# Interface edits in a minibinder against a Vibrio TetR/AcrR family regulator

The binder covers a mostly helical surface of its target, a TetR/AcrR family transcriptional regulator from Vibrio. This surface runs from a loop and an adjoining acidic helix, across a hydrophobic patch, to a stretch of polar and charged side chains. All structures and outcomes here are computed, and none is backed by experiment.

Target sequence: MRVSKQQAEANRAHIVETSAKLFREKGYNGIGVADLMAQAGFTAGGFYKNFASKTDLMVEATALCFEQSKQNNTTLDKEAFITQYLSPKHRDNTGTGCVFAALSHDAARQEDSVKTLFENGLETFIQSLGANNAAEREQNIALFSQMVGAITLARSCPENSPLADEILTACLHQILGEEKSSESSVTDEE

Starting binder sequence: MKEAPMSIPTLKRVFDFNSSALRGDLRWALNAGDPERAARVARRLAEYLEKSAERFREAEEREAQ

Here is the predicted structure of the unmutated complex.
Amino acid sequence: MRVSKQQAEANRAHIVETSAKLFREKGYNGIGVADLMAQAGFTAGGFYKNFASKTDLMVEATALCFEQSKQNNTTLDKEAFITQYLSPKHRDNTGTGCVFAALSHDAARQEDSVKTLFENGLETFIQSLGANNAAEREQNIALFSQMVGAITLARSCPENSPLADEILTACLHQILGEEKSSESSVTDEE
Amino acid sequence: MKEAPMSIPTLKRVFDFNSSALRGDLRWALNAGDPERAARVARRLAEYLEKSAERFREAEEREAQ
């Protein structure tokens, strides 16, 4: 064994971290094991010392994305979260952005192990938005679905697209208008 | 319908993540006072645990070879 157990664990974690970014940027099928290993600073031959398959790396990298999402949750200010989510900065930084926006379409084409992980990650995220009843949960699901749709559509446009800007702005304005109307309907609950 | 092999370290992390999520879903259903939803989630959790146990056995057999 050329490296300590601690160093081997750190190397494996680095490969997972690198893959979490690259999978979001390129999709699961858009980058191969050899390139993933090279980007992490290792030879392709080292892959099978750490992982049983590409799917093995995919599920672990995806789980890391969900863990990172929890750490970046700013539910204390819902309006700020929505504004940041529908921003040009988020549109332009796919590799460090929302895993659901970046990979949900790709996950739909994968094995059940990936789909189960996405379902549980999505459920955990929906619960983190906070709901006191089924109606609020339904509203949160619809809201997040629209946000994912907006950012996904904006990313499919060319760089510097006026339409991409229009999509983000239109959805932001509609969501914040809807949120203000809902707050007015919920009168004294602050 | 055999899925791609997963290593023991990955299985442990995925198990921790998925089981925690399913426990949270069950807690939410129970707090909502919805026994039908709670029952559905409990069945999903049991199914997941059984499948996870099978995947661990398969991975252990591969490493023993």
């Amino acid at each position: 064994m050329r490296v300590s157990k601690q160093q081997a664990e750190a190397n494996r974690a680095h490969i997972v971290e690198t893959s979490a970014k690259l999978f979001r940027e390129k999709g699961y099928n858009g980058i191969g094991v050899a390139d993933l290993m090279a980007q992490a600073g290792f030879t392709a031959g080292g892959f099978y010392k750490n992982f049983a398959s590409k799917t093995d790396l995919m599920v672990e990298a995806t789980a890391l994305c969900f863990e990172q999402s929890k750490q970046n949750n700013t539910t204390l200010d819902k309006e700020a979260f929505i504004t940041q989510y529908l921003s040009p900065k988020h549109r332009d930084n796919t590799g460090t952005g929302c895993v659901f926006a970046a990979l949900s379409h790709d996950a739909a084409r994968q094995e059940d192990s990936v789909k189960t992980l996405f379902e549980n990650g999505l459920e955990t995220f929906i619960q983190s938005l906070g709901a006191n009843n089924a109606a609020e949960r339904e509203q949160n699901i619809a809201l997040f679905s629209q946000m994912v749709g907006a950012i996904t559509l904006a990313r499919s446009c060319p760089e510097n697209s006026p339409l991409a800007d229009e999509i983000l702005t239109a959805c932001l304005h509609q969501i914040l208008g809807e949120e203000k109307s809902s707050e007015s309907s919920v009168t004294d609950e602050e | 319908m055999k899925e791609a092999p997963m290593s023991i370290p990955t299985l442990k992390r995925v198990f921790d993540f998925n089981s925690s999520a399913l426990r949270g879903d069950l807690r939410w259903a129970l707090n909502a006072g919805d026994p039908e939803r709670a029952a559905r989630v409990a069945r999903r959790l049991a199914e997941y645990l059984e499948k996870s146990a099978e995947r661990f056995r398969e991975a252990e057999e591969r490493e023993a070879q």

The 65-residue binder has an N-terminal loop and two helices. The loop and the start of helix 1 meet target R12, D56 and E60, the middle of helix 1 covers target V59, F66 and L117, and helix 2 reaches target E119. Each mutant is made from the baseline, meaning the best design so far, and is compared with it.

## Helix 2 and the N-terminal loop

R44Y, in binder helix 2, is predicted to be harmful and is not kept. The arginine forms a salt bridge with target E119, whereas the tyrosine rests against that glutamate and hydrogen bonds to it. A neutral hydroxyl is probably a poor substitute for the complementary charge. Far from the edit, the binder also loses contacts with target R12 and T55.

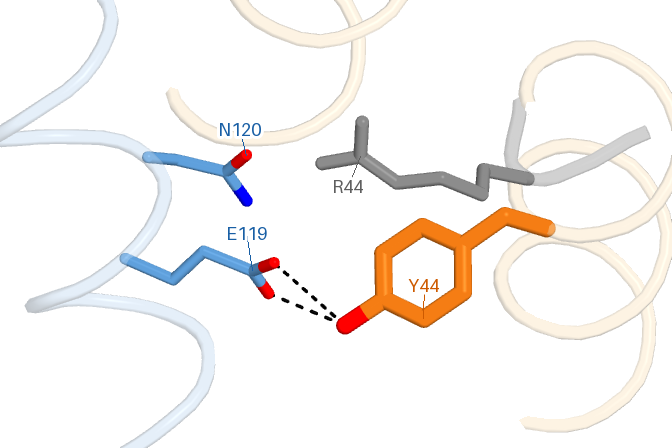
Binder edit R44Y beside target E119 and N120, with the old side chain in gray, the new one in orange and target residues in blue. In every panel, a dashed line is a polar contact in that particular model; the text goes by what most predictions agree on, which may be fewer bonds.

The loop edit P5D is also predicted to be harmful. Proline lies against target A52 and S53, with a backbone hydrogen bond to S53, while aspartate only grazes target S53 and D56. The rigid ring may help shape the loop, and an acid is likely unwelcome near target D56. Proline stays.

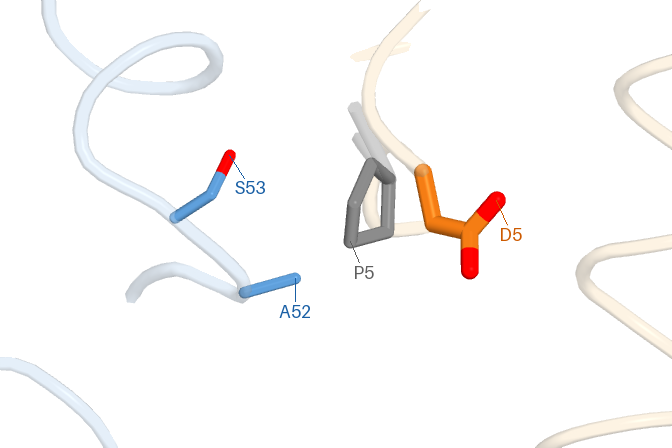
Binder edit P5D with target A52 and S53.

## The loop and the central face of helix 1

A mutant combining E3Y in the loop with F17Y and A21Q in helix 1 is predicted to be very harmful and is discarded. In the baseline, binder E3 sits near the acidic target residues E111 and D112, binder F17 nestles among target F66, L117, N120 and G121, and binder A21 touches target N120. The mutant cannot be placed reliably, so its contacts are unknown. A buried hydroxyl at position 17 or crowding at position 21 could be responsible, but the effects cannot be separated.

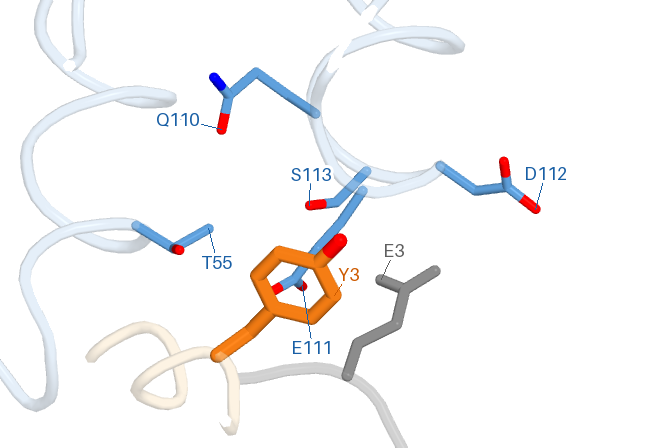
Binder edit E3Y, laid onto the baseline pose, with target T55, Q110, E111, D112 and S113.

Together, A4R in the loop and N18L and A21S in helix 1 are predicted to do severe harm, leaving the baseline unchanged. Binder A4 normally contacts target T55 and makes a backbone hydrogen bond to target E111, while binder N18 hydrogen bonds to target N120 and binder A21 rests against it. No dependable arrangement of the mutant complex emerges. Leucine cannot supply the asparagine's hydrogen bond, although either other edit might matter as much.

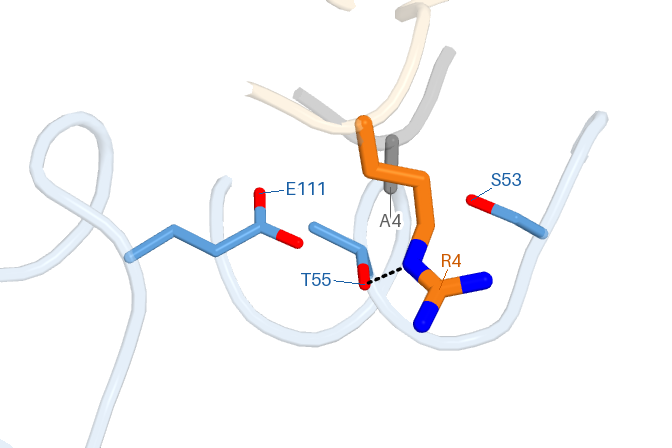
Binder edit A4R with target S53, T55 and E111.

S7T, where the loop approaches helix 1, is predicted to be helpful. Threonine preserves the serine's hydrogen bonds to target R12 and D56, including the backbone bond to D56, and adds packing against target F51, A52 and D56. Its extra methyl group appears to fill available space without disturbing the polar network. This mutant becomes the baseline.

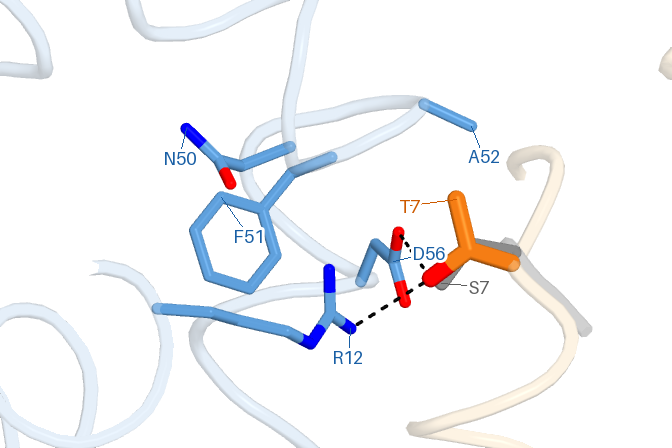
Binder edit S7T with target R12, N50, F51, A52 and D56.

Combining N18L and S20A in helix 1 with R44E in helix 2 is predicted to be highly harmful. Beforehand, binder N18 hydrogen bonds to target N120, binder R44 pairs with target E119, and binder S20 has no persistent partner. The mutant's position on the target is too uncertain to interpret. Loss of the hydrogen bond and a new repulsion from target E119 are both plausible causes, and none of the edits is retained.

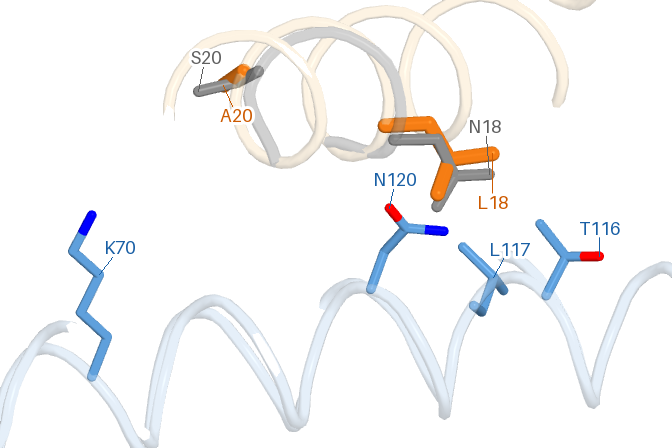
Binder edits N18L and S20A with target K70, T116, L117 and N120.

## The acidic helix and the polar edge of the target

For R13L, early in helix 1, the predicted effect is very harmful. The baseline arginine forms salt bridges with target E60 and E67 while lying against target E60 and A63. Leucine keeps that packing but has no charge, which suggests that electrostatic pairing is the main contribution of this position. Arginine remains.

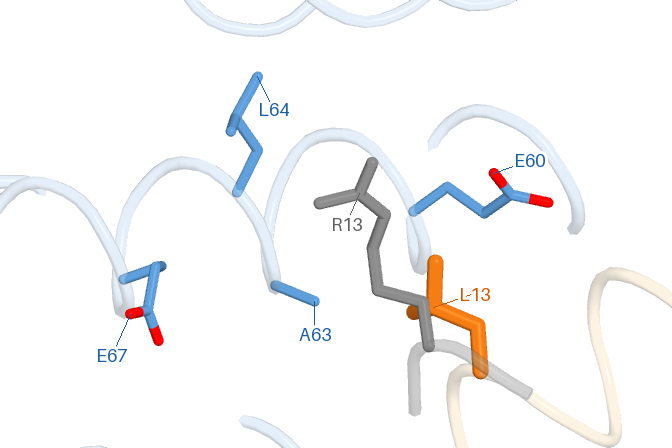
Binder edit R13L with target E60, A63, L64 and E67.

M6L, in the loop, is predicted to help and is carried forward. Methionine contacts target D56 and V59, whereas leucine contacts target T55 and D56. Elsewhere, binder W28 gains contact with target Q127, and binder E3 is no longer close to the like charge of target E111. The less flexible leucine may seat the loop better, although the exchange of local contacts does not by itself explain the gain.

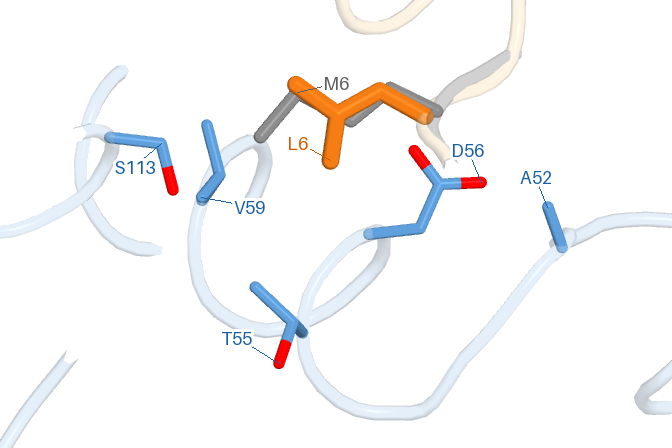
Binder edit M6L with target A52, T55, D56, V59 and S113.

The mutant carrying L6F in the loop and G24E and D25N in helix 1 is predicted to be helpful, and it becomes the baseline. Phenylalanine extends the leucine's footprint on target T55 and D56 to V59 and S113, although binder T10 loses its contact with target V59. Asparagine at position 25 still lies against target E123, now without charge repulsion, and hydrogen bonds to target Q127. Binder position 24 only brushes target Q127 before and after. Broader packing and charge relief may both contribute, but this comparison cannot apportion the benefit.

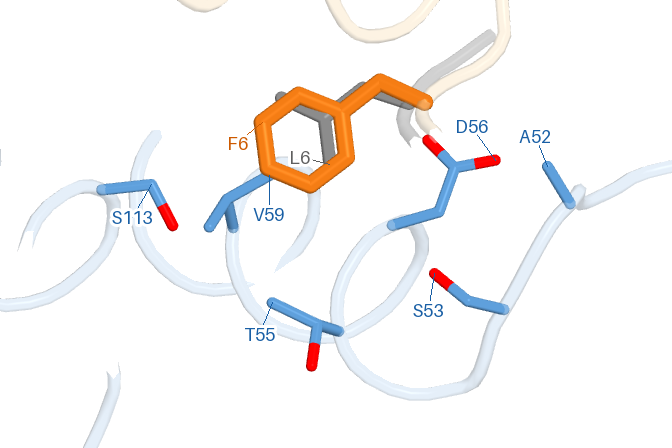
Binder edit L6F with target A52, S53, T55, D56, V59 and S113.

The single reversion N25D is predicted to be harmful. Aspartate still hydrogen bonds to target Q127, but it loses the packing against target E123 and returns a negative charge to that neighborhood. Because the edit is made alone, it supports a preference for the neutral amide, probably through reduced repulsion. The baseline keeps N25.

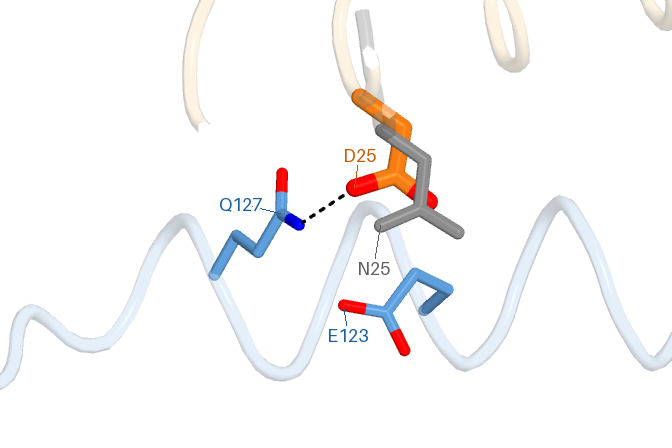
Binder edit N25D with target E123 and Q127.

Introducing F6S and T7Q in the loop with W28L in helix 1 has a harmful predicted effect, and the edits are dropped. Serine keeps none of the phenylalanine's steady contacts. Glutamine still touches target A52 and hydrogen bonds to target D56, but lacks the threonine's contacts with target R12 and F51. Leucine reaches target Q127 but, unlike tryptophan, not target R137. Binder P5 also shifts from target S53 toward Y48, K49 and N50. The loop seems to lose its seating, though no single edit can be blamed.

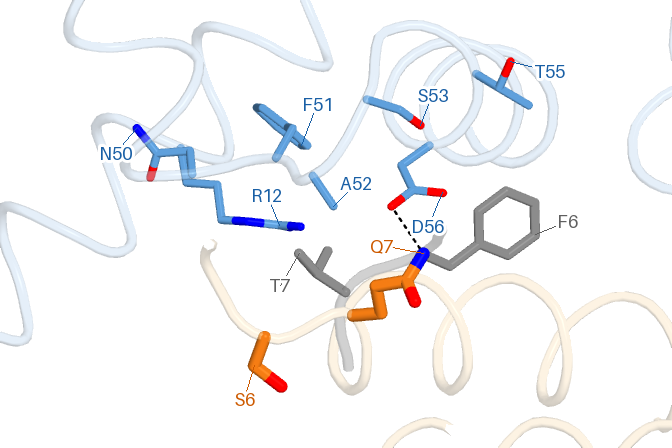
Binder edits T7Q and F6S with target R12, F51, A52, T55, D56 and neighboring residues.

## Along the contact face of helix 1

V14G is predicted to be very harmful, so valine is retained. Its side chain sits against target V59 and L117, whereas glycine scarcely reaches V59. The binder loop also loses contacts, from A4 to target T55 and from P5 to target S53. Glycine probably leaves a hydrophobic cavity and may loosen the helix as well.

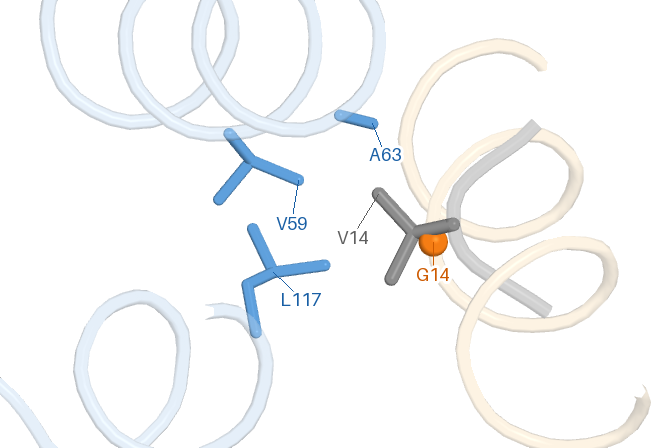
Binder edit V14G with target V59, A63 and L117.

With R13N, the prediction is again one of severe harm, and the baseline stands. Asparagine touches only target E60, giving up the salt bridges to target E60 and E67 and the packing against target A63 and E67. Since neither a nonpolar nor a neutral polar replacement serves, the position appears to need the arginine's charge and reach.

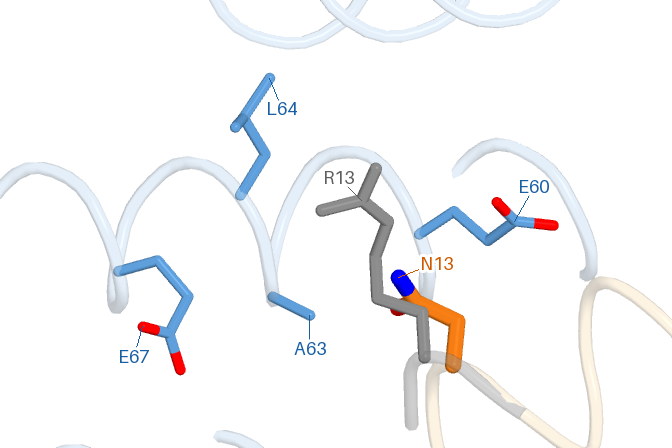
Binder edit R13N with target E60, A63, L64 and E67.

A21V is predicted to be harmful and is not adopted. Both alanine and valine lie against target N120, so the added bulk brings no new partner, and binder W28 loses its contact with target Q127. A branched side chain may hold the helix slightly away from the target, and valine is generally less suited to helices than alanine.

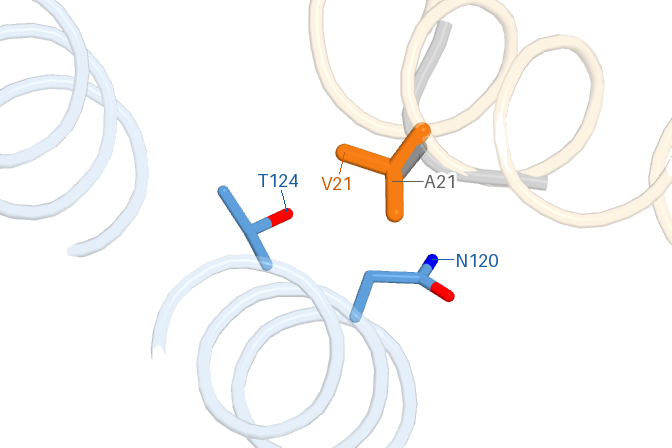
Binder edit A21V with target N120 and T124.

L22Y is predicted to be harmless, with essentially no change from the baseline. Tyrosine rests against target N120 as leucine does, although binder N25 loses its hydrogen bond to target Q127. The site seems to accept a larger side chain without profiting from it, and the baseline keeps leucine.

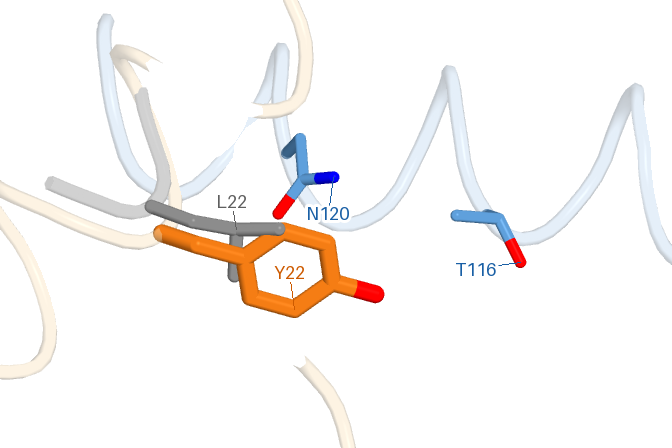
Binder edit L22Y with target T116 and N120.

## The interface as a whole

The best design overall is the baseline established by L6F, G24E and D25N. It differs from the starting binder by M6F, S7T, G24E and D25N, is predicted to be far better, and has a confidently modelled interface.

Final binder sequence: MKEAPFTIPTLKRVFDFNSSALRENLRWALNAGDPERAARVARRLAEYLEKSAERFREAEEREAQ

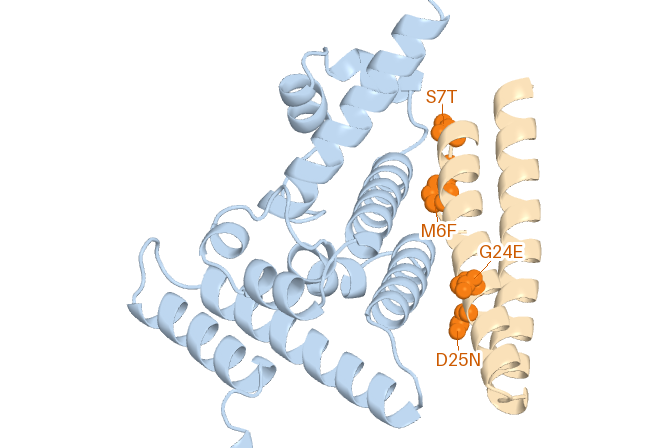
The final complex, with the target in pale blue, the binder in pale orange and side chains that differ from the start as orange spheres.

In the binder loop, the predictions favor proline at position 5, a large hydrophobic side chain at position 6 and threonine at position 7. Binder T7 and T10 hydrogen bond to target R12 and D56. In helix 1, they strongly favor arginine at position 13, facing target E60 and E67, and a hydrophobic side chain such as valine at position 14, against target V59 and L117. Binder F17, N18 and W28 also carry modelled contacts, but they are edited only in combinations, so their individual importance is uncertain, as is any benefit from binder E24.

Farther along the binder, the predictions favor a small residue at position 21, a neutral amide at position 25 beside target E123, and a positive charge at position 44 opposite target E119, while position 22 tolerates either leucine or tyrosine. They disfavor acids at positions 5 and 25, neutral replacements for R13 or R44, glycine at position 14 and branched bulk at position 21.